# Design review of a minibinder against a YchJ-like protein

The target is a YchJ-like middle NTF2-like domain-containing protein from Micrococcaceae.

Target sequence: MSAEACPCGLGLPYAECCGRAHQRFAATGELTAPTAEALMRSRFAAFARLGEADPNHDDGGAESAAMVAYLRATWAAEHRPSAADLTPTPAEPAARFTRLAVLSTQDGGPFQDRGVVEFVAVGEGEGGWFRLHETSRFRRDGGAWVYVDGEVR

Starting binder sequence: NEMAEEILRIVREAWREGIENLEETLEALERRFRDRPGGRGLARALRSLARRLRENPFLFPNVLRILRRELREAEAQ

A model of the two together, with the target as the first chain:
Amino acid sequence: MSAEACPCGLGLPYAECCGRAHQRFAATGELTAPTAEALMRSRFAAFARLGEADPNHDDGGAESAAMVAYLRATWAAEHRPSAADLTPTPAEPAARFTRLAVLSTQDGGPFQDRGVVEFVAVGEGEGGWFRLHETSRFRRDGGAWVYVDGEVR
Amino acid sequence: NEMAEEILRIVREAWREGIENLEETLEALERRFRDRPGGRGLARALRSLARRLRENPFLFPNVLRILRRELREAEAQ
């Protein structure tokens, strides 16, 4: 588990990659992604964790709840989905995001407050595999990067 | 009940064609069902989901799951 590759595709273990951001938020409420791209990758990893089947899932779905909370906290408030839209159940599992490719970035650096990331995400849902190509906008709210919205291509 | 199953069948096919086709399909289904007896709740669910999907494309992979739940809830009312 701790040696799992991060779904975000940078080639690091999850615990040493997006999992650091997830753990920090769960422990302290702090959002730590330093760039728009890092935020986007950490959100993809959260979606991937939600879609993973795990027969060792704890009672009450603590990991799923933590990932939903992370996603909602990193979403601009005016577009934030409900927890119900994001929360899987055993009878209604989430789609599995399996691969991410970042195609380009514009701004979004450590000392900027706006950023754009173009990416392709691939996975499997109830109706089959899917491919989502989006150019996504990010901004800082209270010093932390959040996802604002995007345009599907 | 029968309308909900028809809606889900159509949405599943549209989902396979991609997110833009899915958004258009949800809106078309809303218009198709809003004036049918018993269809107003279903149409409201479709309109709400189309709006949320447009605002949040990352919901796309989970649309069938979300819609099934919301159509069931709409029928229960």

All structures and outcomes here are computed predictions, plausible but unconfirmed by measurement.

## 1. Binder position 70

Changing glutamate 70 to aspartate leaves the binder's predicted hold on the target tighter than that of the parent, the best design so far. Both acids sit in helix 4, close to the like charge of target Asp85. The shorter side chain may ease that repulsion, though contacts also change elsewhere: binder Ile19 moves from target Val152 to Phe130 and Leu132, and binder Glu55 meets target His79. This mutant becomes the parent.

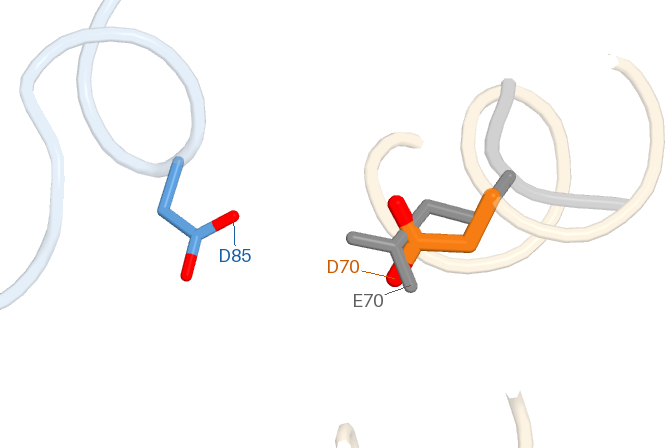
Glutamate 70 to aspartate beside target Asp85, with the old side chain gray, the new one orange and the target blue. Here and below, any dashes link polar atoms that lie close in one sampled model; the text counts only contacts that most of the models share.

## 2. Binder position 65

If arginine 65 to isoleucine is tested, it should come out behind the parent. From helix 4, the arginine hydrogen-bonds to the backbone of target Asp85 and Thr87 and rests against Glu92. Isoleucine touches target Glu92 and Ala94, but its side chain cannot donate hydrogen bonds, which probably explains the loss. Arg65 stays.

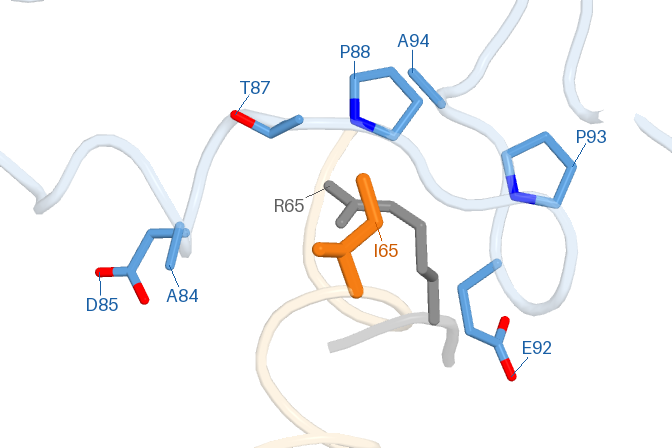
Arginine 65 to isoleucine, with target residues including Asp85, Thr87, Glu92 and Ala94.

## 3. Binder position 66

With isoleucine 66 changed to lysine, the binder is predicted to bind far less tightly. This helix 4 position lies against target Asp85, and lysine adds a salt bridge to it. However, binder Asn56 loses its hydrogen bonds to target Trp75 and His79, and binder Arg69 loses its bond to target Ala84. The new charge pair seems to cost more than it returns, and Ile66 is kept.

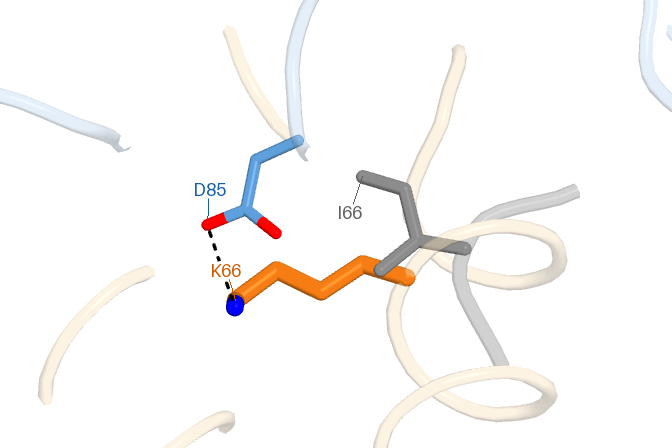
Isoleucine 66 to lysine beside target Asp85.

## 4. Binder position 64

After the edit of leucine 64 to aspartate, the binder is expected to bind about as before. Leucine in helix 4 leans on target Glu126, whereas aspartate finds no lasting partner. The binder shifts, losing the salt bridge from its Arg12 to target Glu126 and gaining one from its Arg52 to target Glu92. These changes may offset each other. The parent is unchanged.

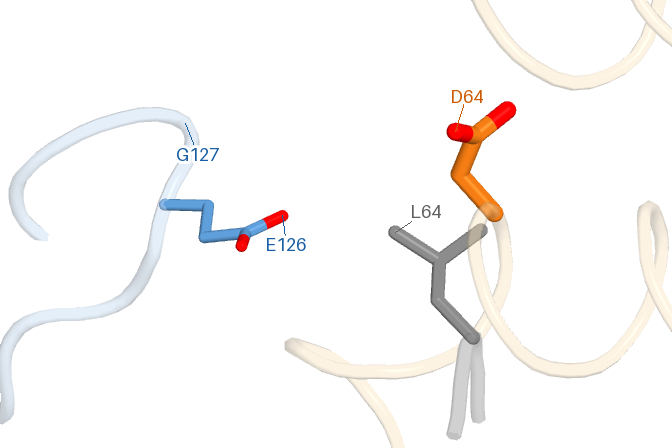
Leucine 64 to aspartate, with target Glu126 and Gly127.

## 5. Binder position 59

The leucine 59 to arginine mutant is modelled as a far worse binder than the parent. This loop leucine only grazes target Pro81, Asp85 and Leu86, yet with arginine the binder cannot be placed reliably on the target. Such light contacts do not explain the loss; the leucine may instead support the shape of its own loop. Leu59 stays.

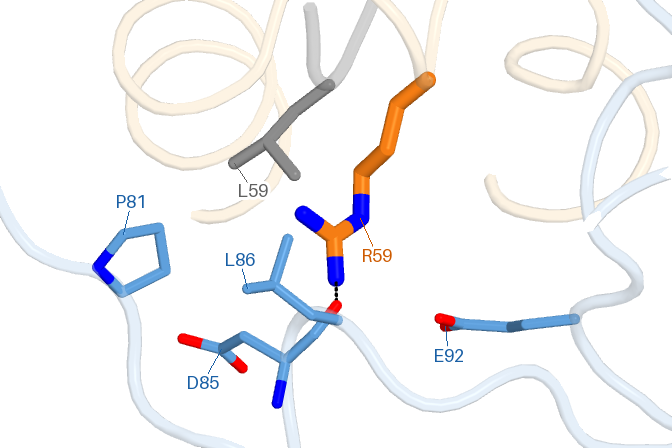
Leucine 59 to arginine, with target Pro81, Asp85, Leu86 and Glu92.

## 6. Binder position 15

Given tryptophan 15 to glutamine, predicted binding stays about level. The tryptophan, in helix 1, spreads across target Gly125, Gly127, Gly128, Trp129 and Phe130, while glutamine only brushes Gly127. Giving up so much contact at no clear cost suggests that the large ring contributes little net benefit. The edit is not carried forward.

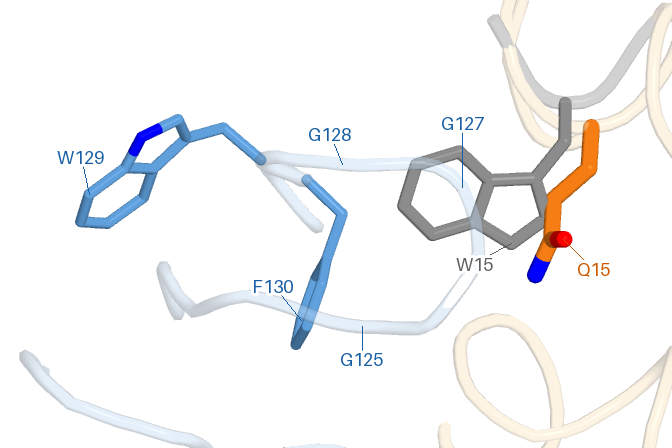
Tryptophan 15 to glutamine, with target Gly125, Gly127, Gly128, Trp129 and Phe130.

## 7. Binder position 15

Changing tryptophan 15 to threonine leaves the predicted hold much as it is in the parent. Like glutamine, threonine scarcely reaches target Gly127, and binder Ile19 moves from target Phe130 and Leu132 back to Val152. The target's glycine-rich loop apparently tolerates a small polar neighbour without rewarding it. The parent stands.

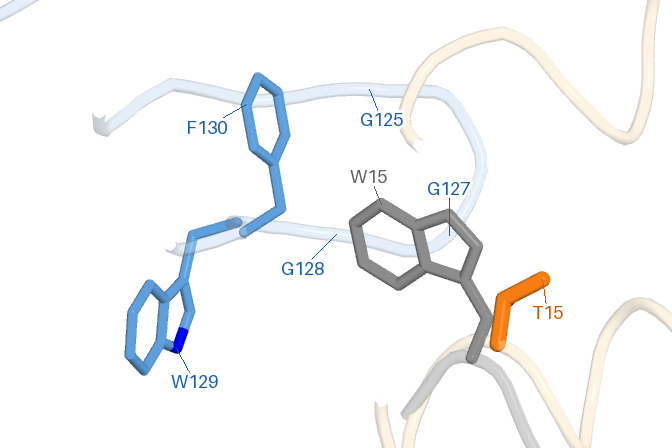
Tryptophan 15 to threonine, with target Gly125, Gly127, Gly128, Trp129 and Phe130.

## 8. Binder position 59

If leucine 59 to alanine is tested, it should fall far behind the parent. As with arginine, no dependable bound arrangement emerges, so there are no new contacts to compare. Since a small neutral residue fails too, charge or excess bulk cannot be the whole explanation. The binder's loop may need a hydrophobic side chain of about leucine's size, and Leu59 is retained.

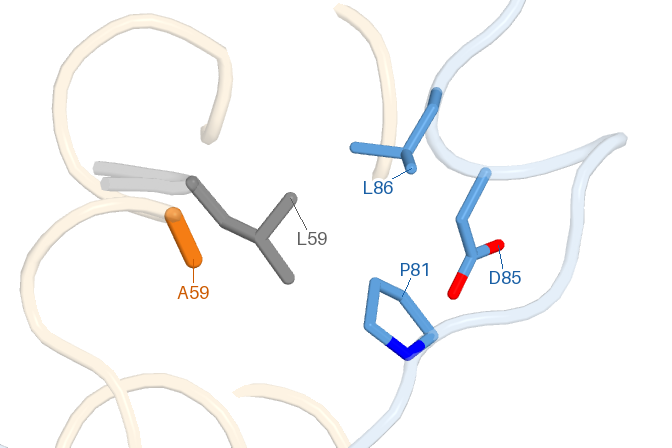
Leucine 59 to alanine, with target Pro81, Asp85 and Leu86.

## 9. Binder position 55

With glutamate 55 changed to glutamine, the modelled binder appears to bind about as tightly. Glutamate, at the end of helix 3, rests on target His79, and the neutral amide makes only a glancing contact there. Neither the charge nor that packing seems important, and the edit is not kept.

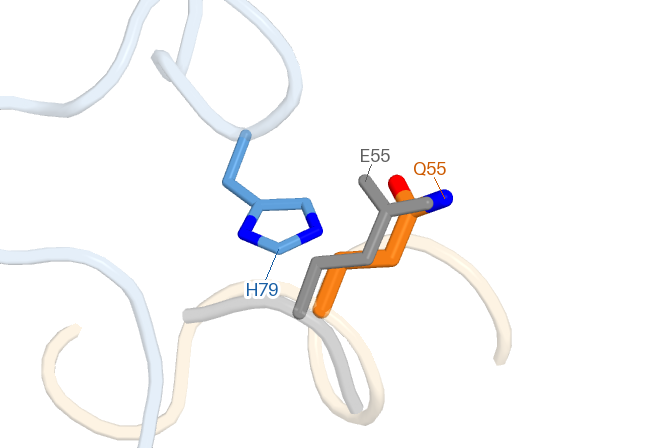
Glutamate 55 to glutamine beside target His79.

## 10. Binder position 57

After the edit of proline 57 to methionine, the binder is predicted to bind much as before. The loop proline touches target Glu134 and Val152; the longer methionine lies along Gly150, Glu151 and Val152. Binder Phe58 gains contact with target Trp75 and Tyr147, while binder Ile19 leaves target Phe130 and Leu132. This looks like an even exchange, and Pro57 stays.

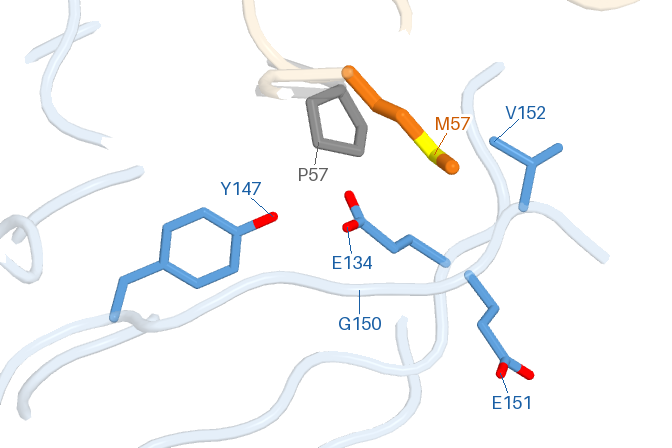
Proline 57 to methionine, with target Glu134, Tyr147, Gly150, Glu151 and Val152.

## 11. Binder position 15

The tryptophan 15 to tyrosine mutant is computed to be a better binder than the parent. Tyrosine covers less of the target, lying on Gly127 and Gly128, but adds a hydrogen bond to the Gly128 backbone. Glycines leave the backbone accessible, so a ring tipped with a hydroxyl may offer a fit that tryptophan, glutamine and threonine lack. New contacts from binder Phe58 to target Tyr147 and from binder Phe60 to target Phe130 may also help. This mutant becomes the parent.

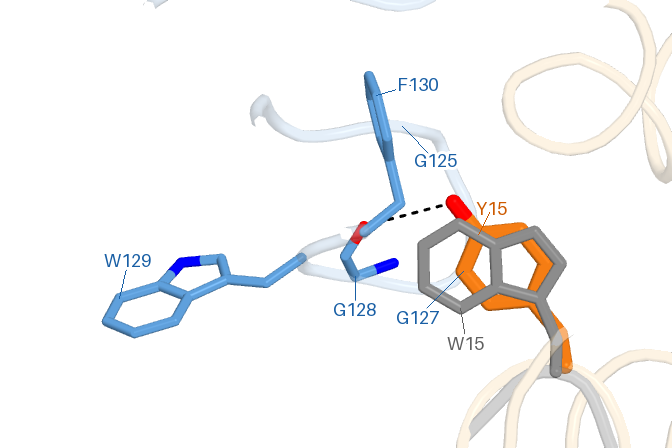
Tryptophan 15 to tyrosine, with target Gly125, Gly127, Gly128, Trp129 and Phe130.

## 12. Binder position 56

Given asparagine 56 to glutamate, predicted binding drops sharply. The loop asparagine hydrogen-bonds to target Trp75 and to the backbone of His79. Glutamate keeps the Trp75 bond and touches His79, but the backbone bond disappears. An amide can both donate and accept hydrogen bonds, whereas a carboxylate only accepts and is costly to shield from water, which may explain the loss. Asn56 stays.

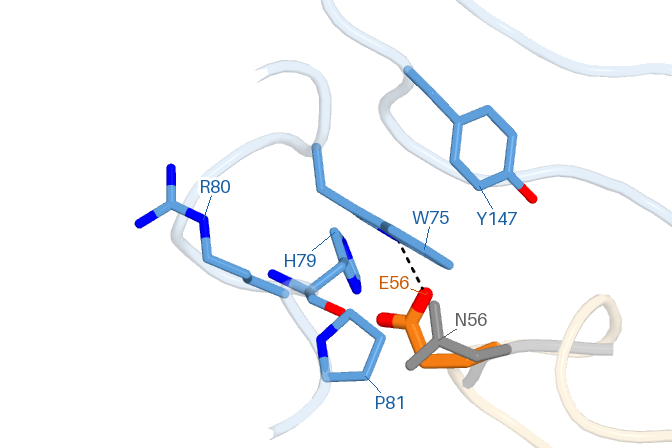
Asparagine 56 to glutamate, with target Trp75, His79, Arg80, Pro81 and Tyr147.

## 13. Binder position 64

Changing leucine 64 to tyrosine leaves the predicted hold far looser than the parent's. Both side chains lie against target Glu126, and binder Tyr15 loses its packing on target Gly128, so the contacts explain little of so large a drop. Because the smaller aspartate is tolerated in an earlier parent, crowding by the ring is a plausible cause. Leu64 is kept.

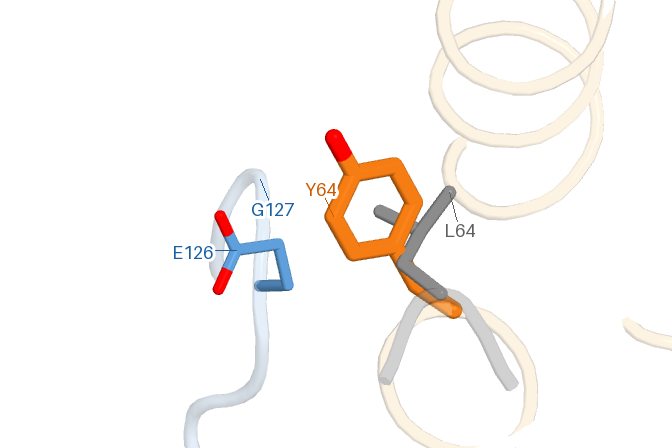
Leucine 64 to tyrosine, with target Glu126 and Gly127.

## 14. Binder position 58

If phenylalanine 58 to tryptophan is tested, it should come out ahead of the parent. This loop residue occupies a largely aromatic pocket formed by target Phe47, Trp75, Phe119, Leu132 and Tyr147. Tryptophan keeps all these partners and also reaches Phe97, suggesting that its larger ring fills the pocket more completely. Binder Tyr15 gains contact with target Phe130 as well. This mutant becomes the parent.

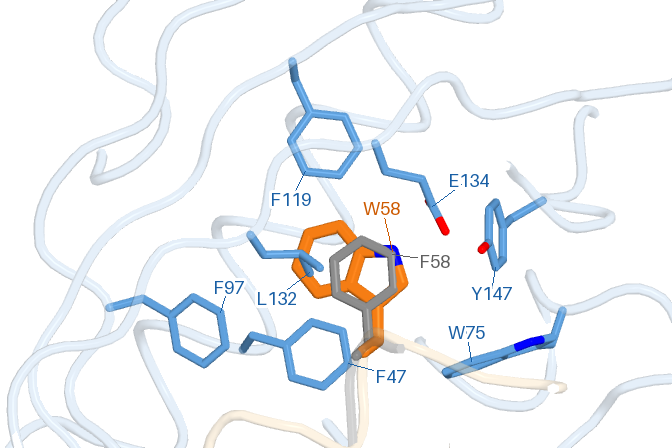
Phenylalanine 58 to tryptophan, with target residues including Phe47, Trp75, Phe97, Phe119, Leu132 and Tyr147.

## 15. Binder position 21

With asparagine 21 changed to glutamine, the binder is expected to bind about as tightly. Neither residue makes a persistent target contact from this site in helix 2, so lengthening the amide side chain probably leaves the interface alone. The parent is unchanged.

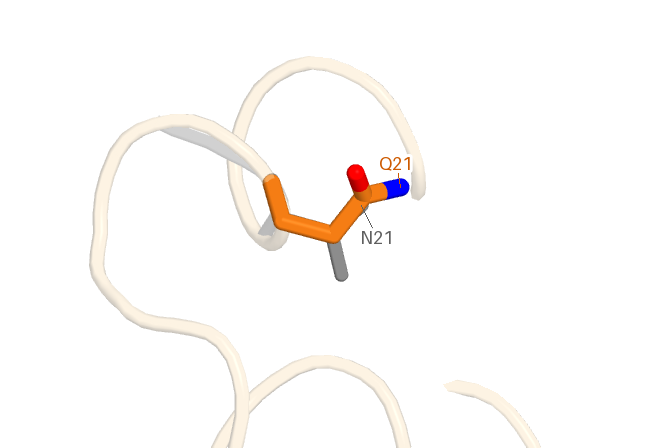
Asparagine 21 to glutamine, with no target residue near enough to draw.

## 16. Binder position 52

After the edit of arginine 52 to glutamate, the binder is predicted to bind far less readily. The arginine, in helix 3, forms a salt bridge with target Asp85, and the mutant has no well-defined position on the target. Reversing the charge probably turns attraction into repulsion at this acidic patch. Arg52 stays.

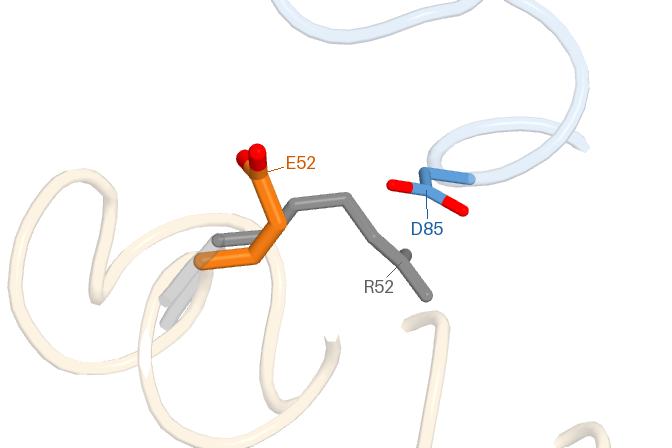
Arginine 52 to glutamate beside target Asp85, with the mutant overlaid on the parent's pose.

## 17. Binder position 16

The arginine 16 to serine mutant is modelled as about as good a binder as the parent. The helix 1 arginine only skims target Gly127, and serine makes similarly faint contact with Gly127 and Trp129. This position appears to need neither length nor charge. The edit is not carried forward.

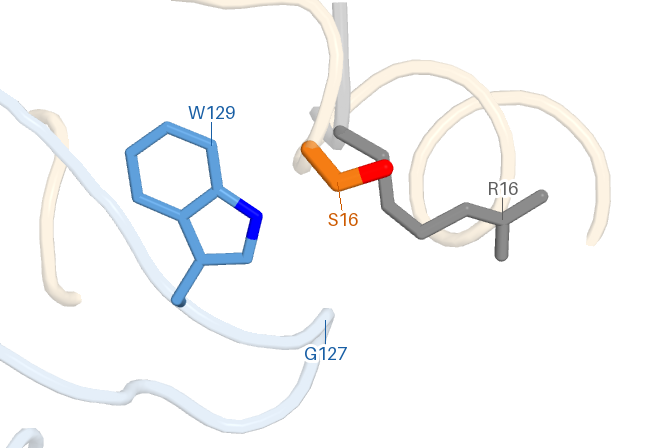
Arginine 16 to serine, with target Gly127 and Trp129.

## 18. Binder position 62

Given asparagine 62 to leucine, computed binding falls steeply. The loop asparagine hydrogen-bonds to the backbone of target Ala95. Leucine is similar in size but nonpolar, and settles against target Leu86 instead. That hydrophobic contact apparently cannot replace the backbone bond, and Asn62 is retained.

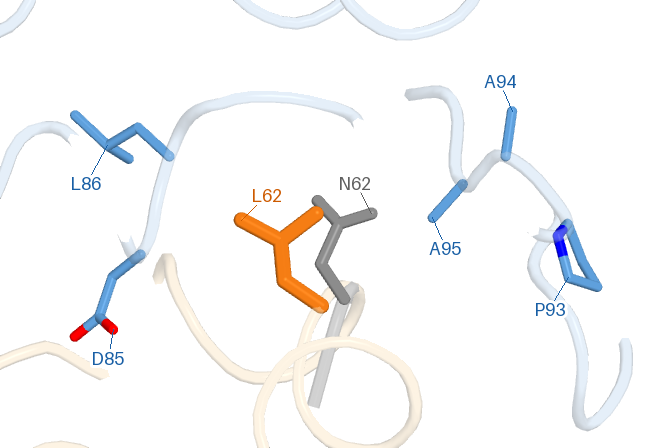
Asparagine 62 to leucine, with target Asp85, Leu86, Pro93, Ala94 and Ala95.

## The resulting design

The best design is mutant 14, which combines glutamate 70 to aspartate, tryptophan 15 to tyrosine and phenylalanine 58 to tryptophan. It is predicted to bind far better than the starting binder, and its interface is modelled with confidence.

Final binder sequence: NEMAEEILRIVREAYREGIENLEETLEALERRFRDRPGGRGLARALRSLARRLRENPWLFPNVLRILRRDLREAEAQ

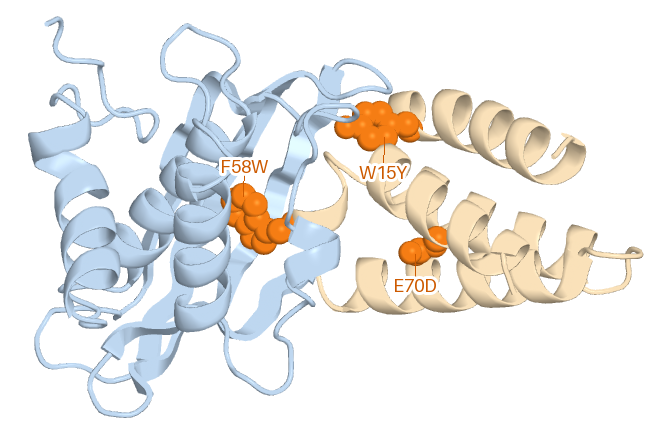
The whole final complex, with the target pale blue, the binder pale orange and the side chains that differ from the start as orange spheres.

## What this target wants from a binder

The predictions favor a binder loop that fills the target's aromatic pocket and bonds to the backbone around it. Tryptophan suits position 58 better than phenylalanine. Binder Asn56 and Asn62 supply amides for the backbone of target His79 and Ala95, and an acid at 56 or a leucine at 62 costs heavily. Binder Leu59 is worth preserving despite its faint contact, possibly because it supports the loop.

Around target Asp85, the predictions favor Arg52 on the binder for a salt bridge, Arg65 for backbone hydrogen bonds, and aspartate over glutamate at 70. Positive charge needs the right placement: position 66 fares far better with isoleucine than with lysine. An acid at 52 is best avoided.

Beside the target's glycine-rich loop, the predictions favor tyrosine at binder position 15 and disfavor that same bulky ring at 64. The edits tried at binder positions 16, 21, 55 and 57 make little predicted difference, so these sites appear to leave room for variation.